Designing a minibinder for CheD

The target is the probable chemoreceptor glutamine deamidase CheD from Caldinitratiruptor microaerophilus.

Target sequence: MASGLRTVEVRMGQFRASRDAEVALETSSLGSCVAVALYDPEARVAGLCHILLDRESRFPGGVPERCADFAIPAALAEMVTLGASPERVVAHLAGGGNMFRGVTDPVYDVGSWNVAAAKEVLEALGIPVVTEDVGGSSPRRLRIEVATGHTSVHFPAGRGGA

Starting binder sequence: MKDIDDIIDDLFEFIFFIIEAIMEVIKKIYLRIEEELKREPNESDERKRRRLERIMALLMRIFNILVDIYEEIEDEAEEFKRRRRRQ

Here is the predicted structure of the unmutated complex.
């Protein structure tokens, strides 16, 4: 049978949590944005963040869900309301690419900067990062299955190939 | 040759790419200015500091507007795909 899983898309600047065993959470396309998937394997609760920026405080009056330091703790908190325990949660990272391939100046590598920001927040929360698919220049999507915690990184299907 | 519906899908993807590229440039400029302000935590030209801070605020205002527009275009692209599937 084709996957019985229902895909819930996590768009740019959003986060979701779920305990629905028939759901997979999946980001939209990640360029320099970072996806953080959170999982409690005992409670079988997943969270997924699609992060644009490092810190909420840089952007007063902005949308805090777009920032790592708000989105990651908020997703964890929602997972806890669904039955997760913070001490069991692990993280998977994807994205953080560089759309301007060939530029080697570290100051201009926003993708690496976003990855570092996500890792800093995760470390402060005590959440270990168990997989990473970060860097490079190809856009990708991060998917996590709620029932199993199985994560996968895949690239969008060809864009109107000739 | 692609049909018109395939061309429209390609246009949506191209628009997404352009907006994402603009957002990336804005983030890079913002980080560059922020680094400049940290390197000169200063005592020196307060008018320059205030000007740079206003530019940073403007950049982030523009960035958030671009994300809002991107989300609107995502909704339109999804509606177009739904219409194609009904055909």
């Amino acid at each position: 049978m084709a996957s019985g899983l229902r895909t819930v898309e996590v768009r740019m600047g959003q986060f979701r949590a779920s305990r629905d065993a028939e759901v997979a959470l999946e980001t939209s396309s990640l360029g320099s944005c970072v996806a953080v998937a959170l999982y409690d394997p005992e409670a079988r609760v997943a969270g997924l963040c699609h992060i644009l920026l490092d810190r909420e405080s840089r952007f007063p009056g902005g949308v805090p869900e777009r920032c790592a330091d708000f989105a990651i703790p908020a997703a964890l908190a929602e997972m806890v309301t669904l039955g997760a325990s913070p001490e069991r949660v692990v993280a998977h990272l994807a994205g953080g690419g560089n759309m301007f391939r060939g530029v080697t100046d570290p100051v201009y590598d926003v993708g690496s900067w976003n990855v570092a920001a996500a890792k800093e927040v995760l470390e402060a929360l005590g959440i270990p990062v168990v997989t990473e698919d970060v860097g490079g220049s190809s856009p990708r999507r991060l998917r996590i299955e709620v029932a199993t915690g199985h994560t996968s990184v895949h690239f969008p299907a060809g864009r109107g190939g000739a | 040759m692609k049909d018109i519906d395939d061309i429209i899908d390609d246009l949506f993807e191209f628009i997404f790419f352009i907006i994402e590229a603009i957002m990336e440039v804005i983030k890079k400029i913002y980080l560059r200015i922020e680094e400049e302000l940290k390197r000169e935590p200063n005592e020196s030209d307060e008018r320059k500091r205030r000007r740079l801070e206003r530019i940073m605020a403007l950049l982030m205002r523009i960035f958030n507007i671009l994300v809002d527009i991107y989300e609107e275009i995502e909704d339109e692209a999804e509606e177009f795909k739904r219409r194609r599937r009904r055909q």

All structures and outcomes here come from computation and scoring of the interface, and none has been measured experimentally.

Q: What does V to Y at position 67, in the binder's second helix, do?

A: Predicted affinity is about the same, so the starting design remains the running best. V67 rests against target L52 and R66. Tyrosine keeps both, reaches target M12 and hydrogen bonds to its backbone. However, the binder settles differently: its E13 finds new partners, while its E24 and V25 leave target F100 and its K27 loses a hydrogen bond to target S32. These gains and losses may cancel.

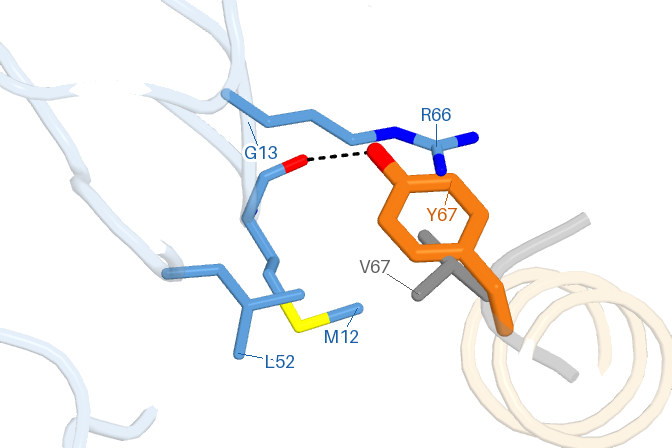
V to Y at position 67 near target M12, L52 and R66, with the old side chain gray, the new one orange and target residues blue. Only one of the repeated predictions is pictured each time, with dashes for its possible hydrogen bonds; the discussion ignores those that don't recur across predictions.

Q: What about E to N at position 20, in the first helix?

A: The substitution is superior by the score and enters the running best. E20 lies against target M99, whereas the shorter asparagine only grazes it. No new contact explains the gain, though removing a charge from beside a nonpolar side chain may help.

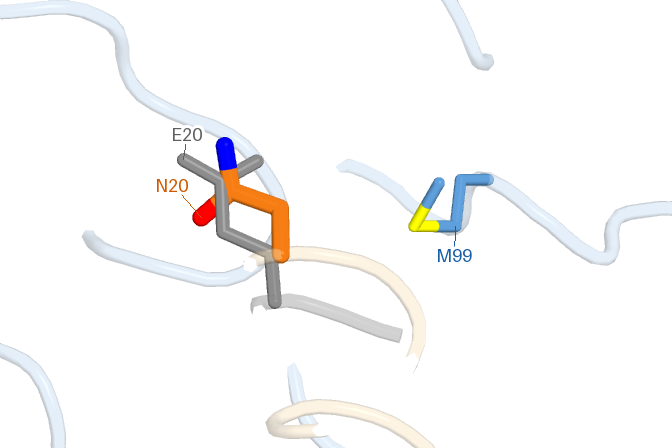
E to N at position 20, beside target M99.

Q: How does K to M at position 28, further along that helix, fare?

A: Predicted affinity is higher, and M28 is carried forward. The lysine touches target F100 and V110 and hydrogen bonds to the backbone of target Y108. Methionine gives up that bond and nestles against F100 and Y108. Binder E35 also meets target V107, while binder R32 loses its hydrogen bond to Y108. An uncharged, flexible side chain probably suits these aromatic neighbours better than a charged one.

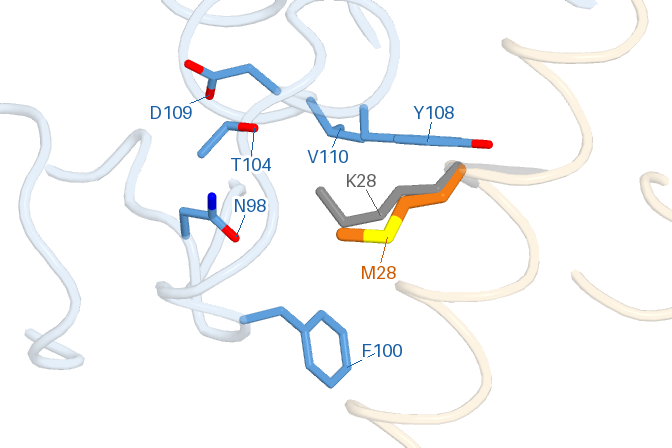
K to M at position 28, with target F100, Y108 and V110.

Q: What follows from A to M at position 21, in the first helix?

A: The score is essentially level, and the running best keeps its alanine. A21 just brushes target M99 and F100, and methionine makes fuller contact with M99. There appears to be room for a longer side chain, but filling it brings no clear benefit in this round.

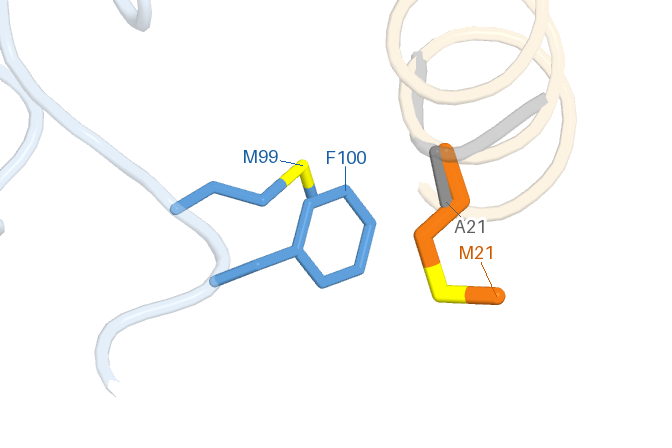
A to M at position 21, next to target M99 and F100.

Q: And E to Q at position 24, a turn further on?

A: This design is inferior by the score and is set aside. E24 hydrogen bonds to target S32 while lying against target M99, F100 and V110. Glutamine keeps those nonpolar neighbours but trades S32 for hydrogen bonds to target N98 and the M99 backbone. Since the two side chains are so similar in shape, the S32 bond or the negative charge is probably what matters.

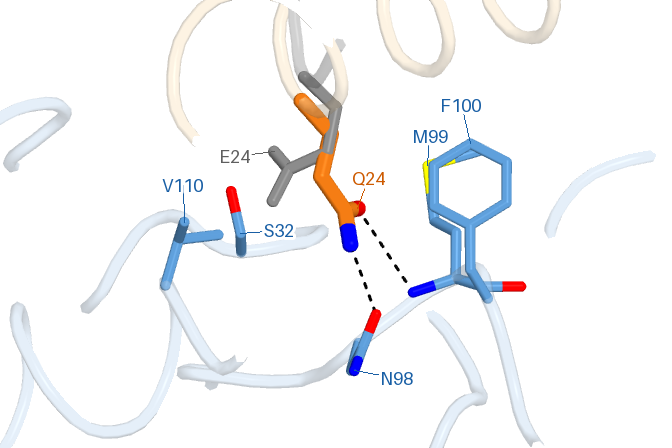
E to Q at position 24, among target S32, N98, M99, F100 and V110.

Q: What happens with V to F at the neighbouring position 25?

A: Predicted affinity is far lower, so valine stays. V25 sits against target F100, but phenylalanine finds no lasting hold on the target, and binder E35 loses touch with target V107. The ring may be too bulky for the space beside F100, so a larger hydrophobic residue need not mean more contact.

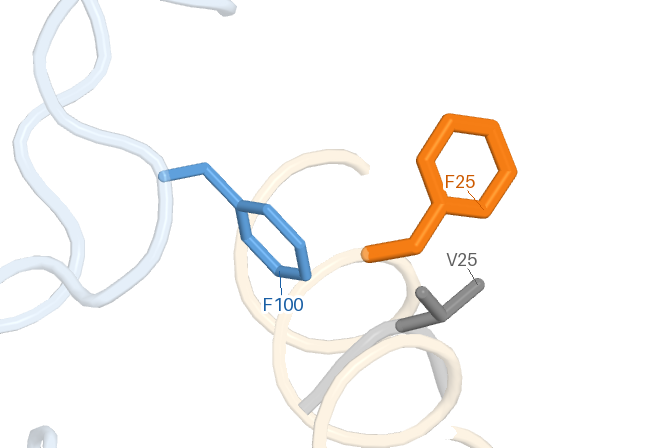
V to F at position 25, with target F100.

Q: What comes of combining V to W at position 67, Y to F at position 70 and E to I at position 71?

A: The combination is inferior by the score, and none of it is kept. On this stretch of the second helix, W67 adds target M12, G13 and V63 to the valine's partners. F70 lies against M12 as the tyrosine does, and position 71 stays marginal. Meanwhile, binder D68 loses its salt bridge to target R66, and binder M23 and M60 lose contact with target M12 and G62, respectively. The tryptophan may crowd its surroundings, but no single substitution can be blamed.

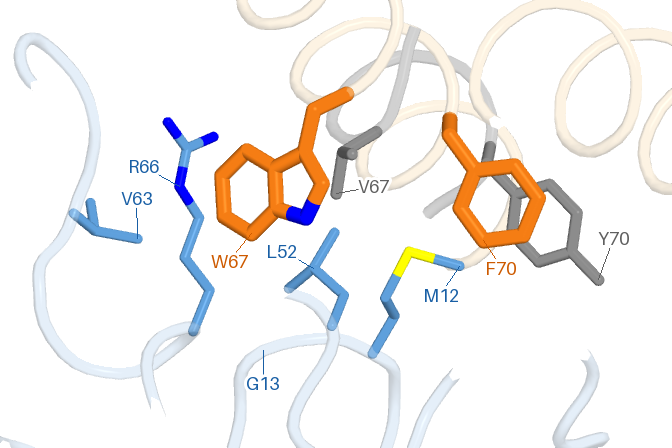
V to W at position 67 and Y to F at position 70, with target M12, G13, L52, V63 and R66.

Q: How does the design respond to L to N at position 31, in the first helix?

A: Its predicted affinity is higher, making it the running best. L31 leans on target R58 and F59. Asparagine instead hydrogen bonds to R58 and the backbone of target V107, and touches V107 and W113. Binder R32 gains a salt bridge to target D105 and regains its bond to Y108, and binder K38 is no longer near the positive R58. A small amide seems to satisfy polar groups here that leucine cannot.

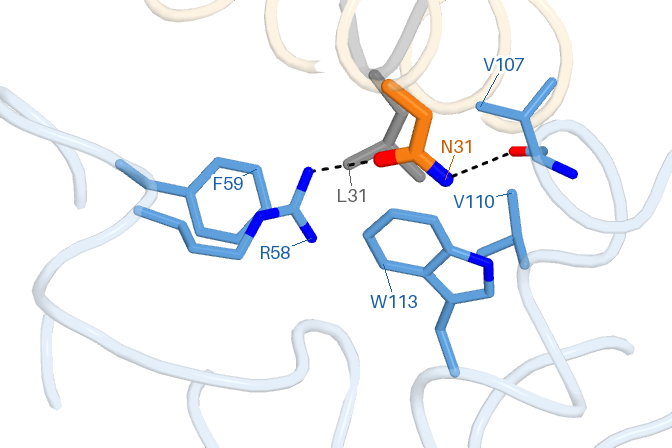
L to N at position 31, among target R58, F59, V107 and W113.

Q: What is the effect of E to Q at position 24 together with K to N at position 38 and E to N at position 78?

A: By the score the design is inferior, and the running best stands. Q24 again swaps target S32 for N98 and the M99 backbone. Position 38, in the first helix, does not engage the target as either residue. In the second helix, N78 removes a possible repulsion with target E9 but also a salt bridge to target R11. Q24 is unfavorable alone and could account for the result, leaving the other substitutions' effects unknown.

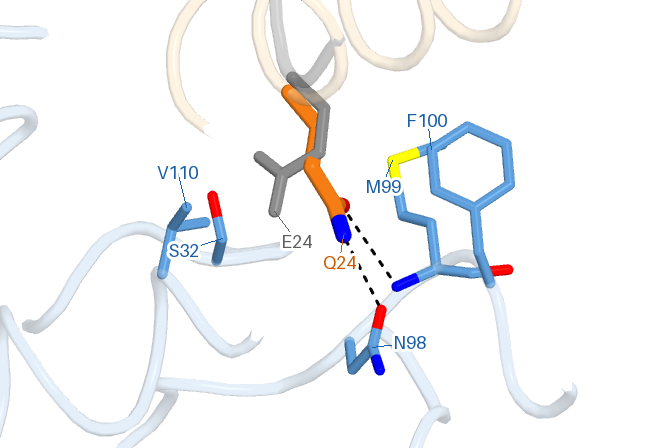
E to Q at position 24, with target S32, N98, M99 and F100.

Q: What does Y to D at position 30, in the first helix, bring?

A: The design is far inferior by the score, and tyrosine is retained. Y30 lies along target R58 and F59 and hydrogen bonds to the R58 backbone. Aspartate forms a salt bridge with R58 and still touches F59, but the binder moves on the target. Binder F16 picks up contacts, while binder F17 and A21 leave target M99 and binder M23 leaves target M12. The broad ring probably helps seat the helix in a way the salt bridge cannot.

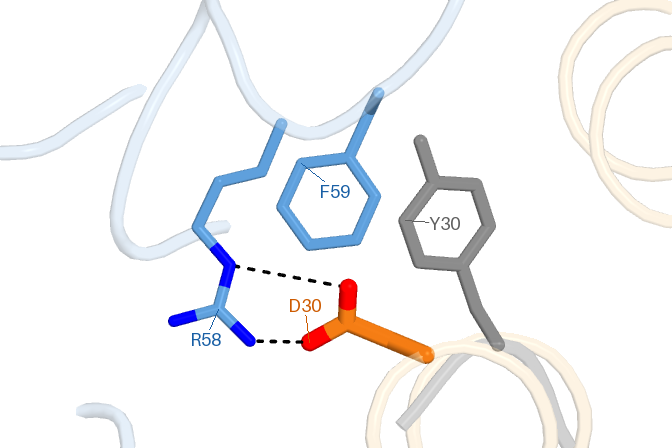
Y to D at position 30 near target R58 and F59, with the old binder overlaid on the new pose.

Q: Where does E to Q at position 24 lead alongside V to I at position 67 and E to L at position 74?

A: Predicted affinity is lower, and these substitutions are dropped. Q24 once more lacks the bond to target S32. I67 has the same partners as valine, target M12, L52 and R66. L74, in the second helix, still touches target R11 but cannot form the glutamate's salt bridge. Binder D68 also loses its salt bridge to R66, and binder N64 its bond to the backbone of target G61. The lost polar pairings plausibly contribute, though their shares cannot be separated.

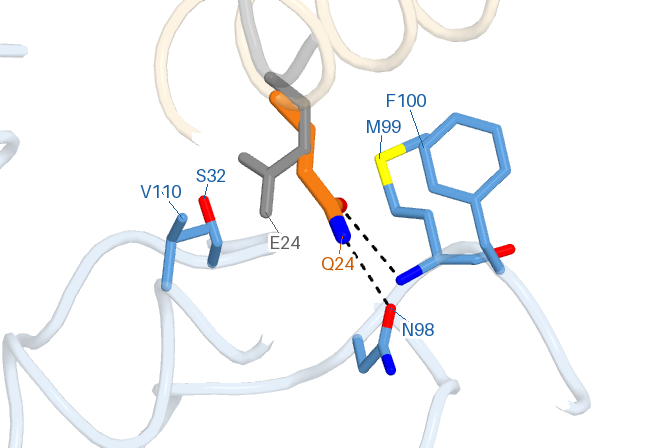
E to Q at position 24, shown with target S32, N98, M99 and V110.

Q: What about A to M at position 21, E to D at position 34 and E to D at position 71, all at once?

A: This set is superior by the score, and all three join the running best. M21 reaches target F100 as well as M99. D34, in the first helix, keeps the salt bridge to target R58 with less side-chain contact. Whereas E71 only skims the target, D71 forms a salt bridge and a backbone hydrogen bond with target R11. Binder E13 also meets target R159, though binder E74 comes near the negative target E9. The R11 pairing is a plausible source of the gain, since M21 alone made little difference earlier, but neither aspartate is tested separately.

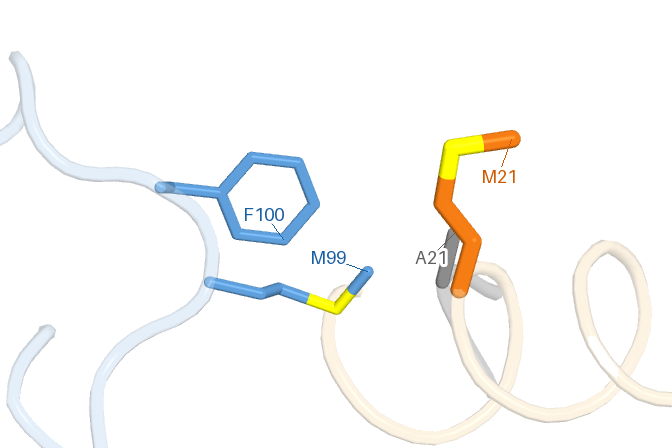
A to M at position 21, shown with target M99 and F100.

Q: How does F to D at position 17, in the first helix, turn out?

A: Predicted affinity hardly moves, and F17 stays. The phenylalanine makes only glancing contact with target M99. Aspartate hydrogen bonds to the backbone of target G160, while binder M21 loses its contact with M99, so this may be an even trade.

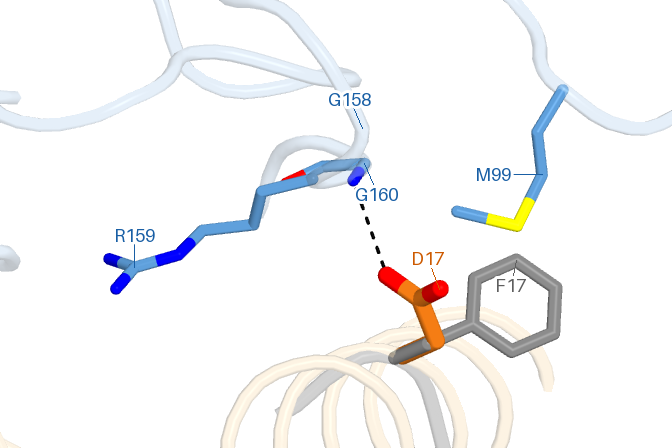
F to D at position 17, with target M99, R159 and G160.

Q: What does D to E at position 10, early in the first helix, do?

A: The score shows no real difference, and the substitution is not adopted. Neither acid has a consistent partner on the target, which probably explains the result. A hydrogen bond appears between binder N20 and the backbone of target G161, without evident benefit.

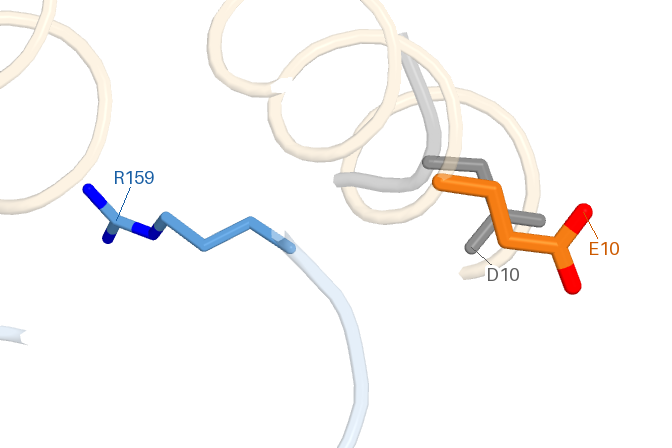
D to E at position 10, with target R159.

Q: And E to W at position 35, late in the first helix?

A: Predicted affinity is similar, leaving the running best unchanged. E35 touches target V107, and tryptophan adds target W113. The contacts do not explain why the extra aromatic surface brings no gain.

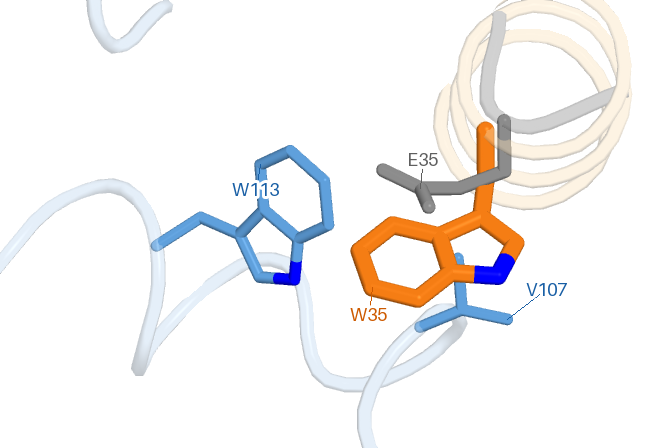
E to W at position 35, beside target V107 and W113.

The best design overall comes from round 12 and carries N20, M21, M28, N31, D34 and D71. It is far superior to the start by the score, and its interface is predicted with confidence.

Final binder sequence: MKDIDDIIDDLFEFIFFIINMIMEVIKMIYNRIDEELKREPNESDERKRRRLERIMALLMRIFNILVDIYDEIEDEAEEFKRRRRRQ

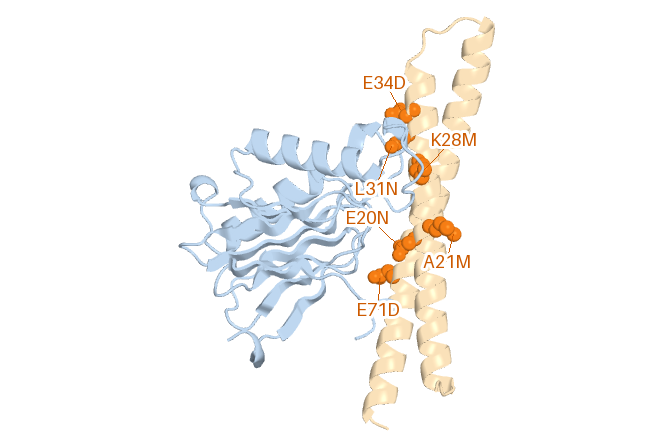
The whole final complex, with the target pale blue, the binder pale orange and side chains that differ from the start as orange spheres.

Q: What does this target want from a binder?

A: On the binder's first helix, the predictions favor a compact valine at position 25 and methionine at 28 against target F100, with methionine also accepted at 21. They prefer neutral asparagine to glutamate at 20, near target M99. Binder E24 and K27 hydrogen bond to target S32. Around target R58, the favored design has an aromatic ring at 30, a small amide at 31 and an acid at 34.

On the second helix, binder M60, F63, V67 and Y70 cover target F59, L53, L52 and M12. Acids meet the target's arginines, with position 68 facing R66 and positions 71, 74, 75 and 78 facing R11, though none of these is tested alone.

The predictions argue against glutamine at 24 and, most strongly, phenylalanine at 25 and aspartate at 30. Extra bulk at 35 or 67 shows no advantage, and new contacts appear to be worth little when they displace existing ones.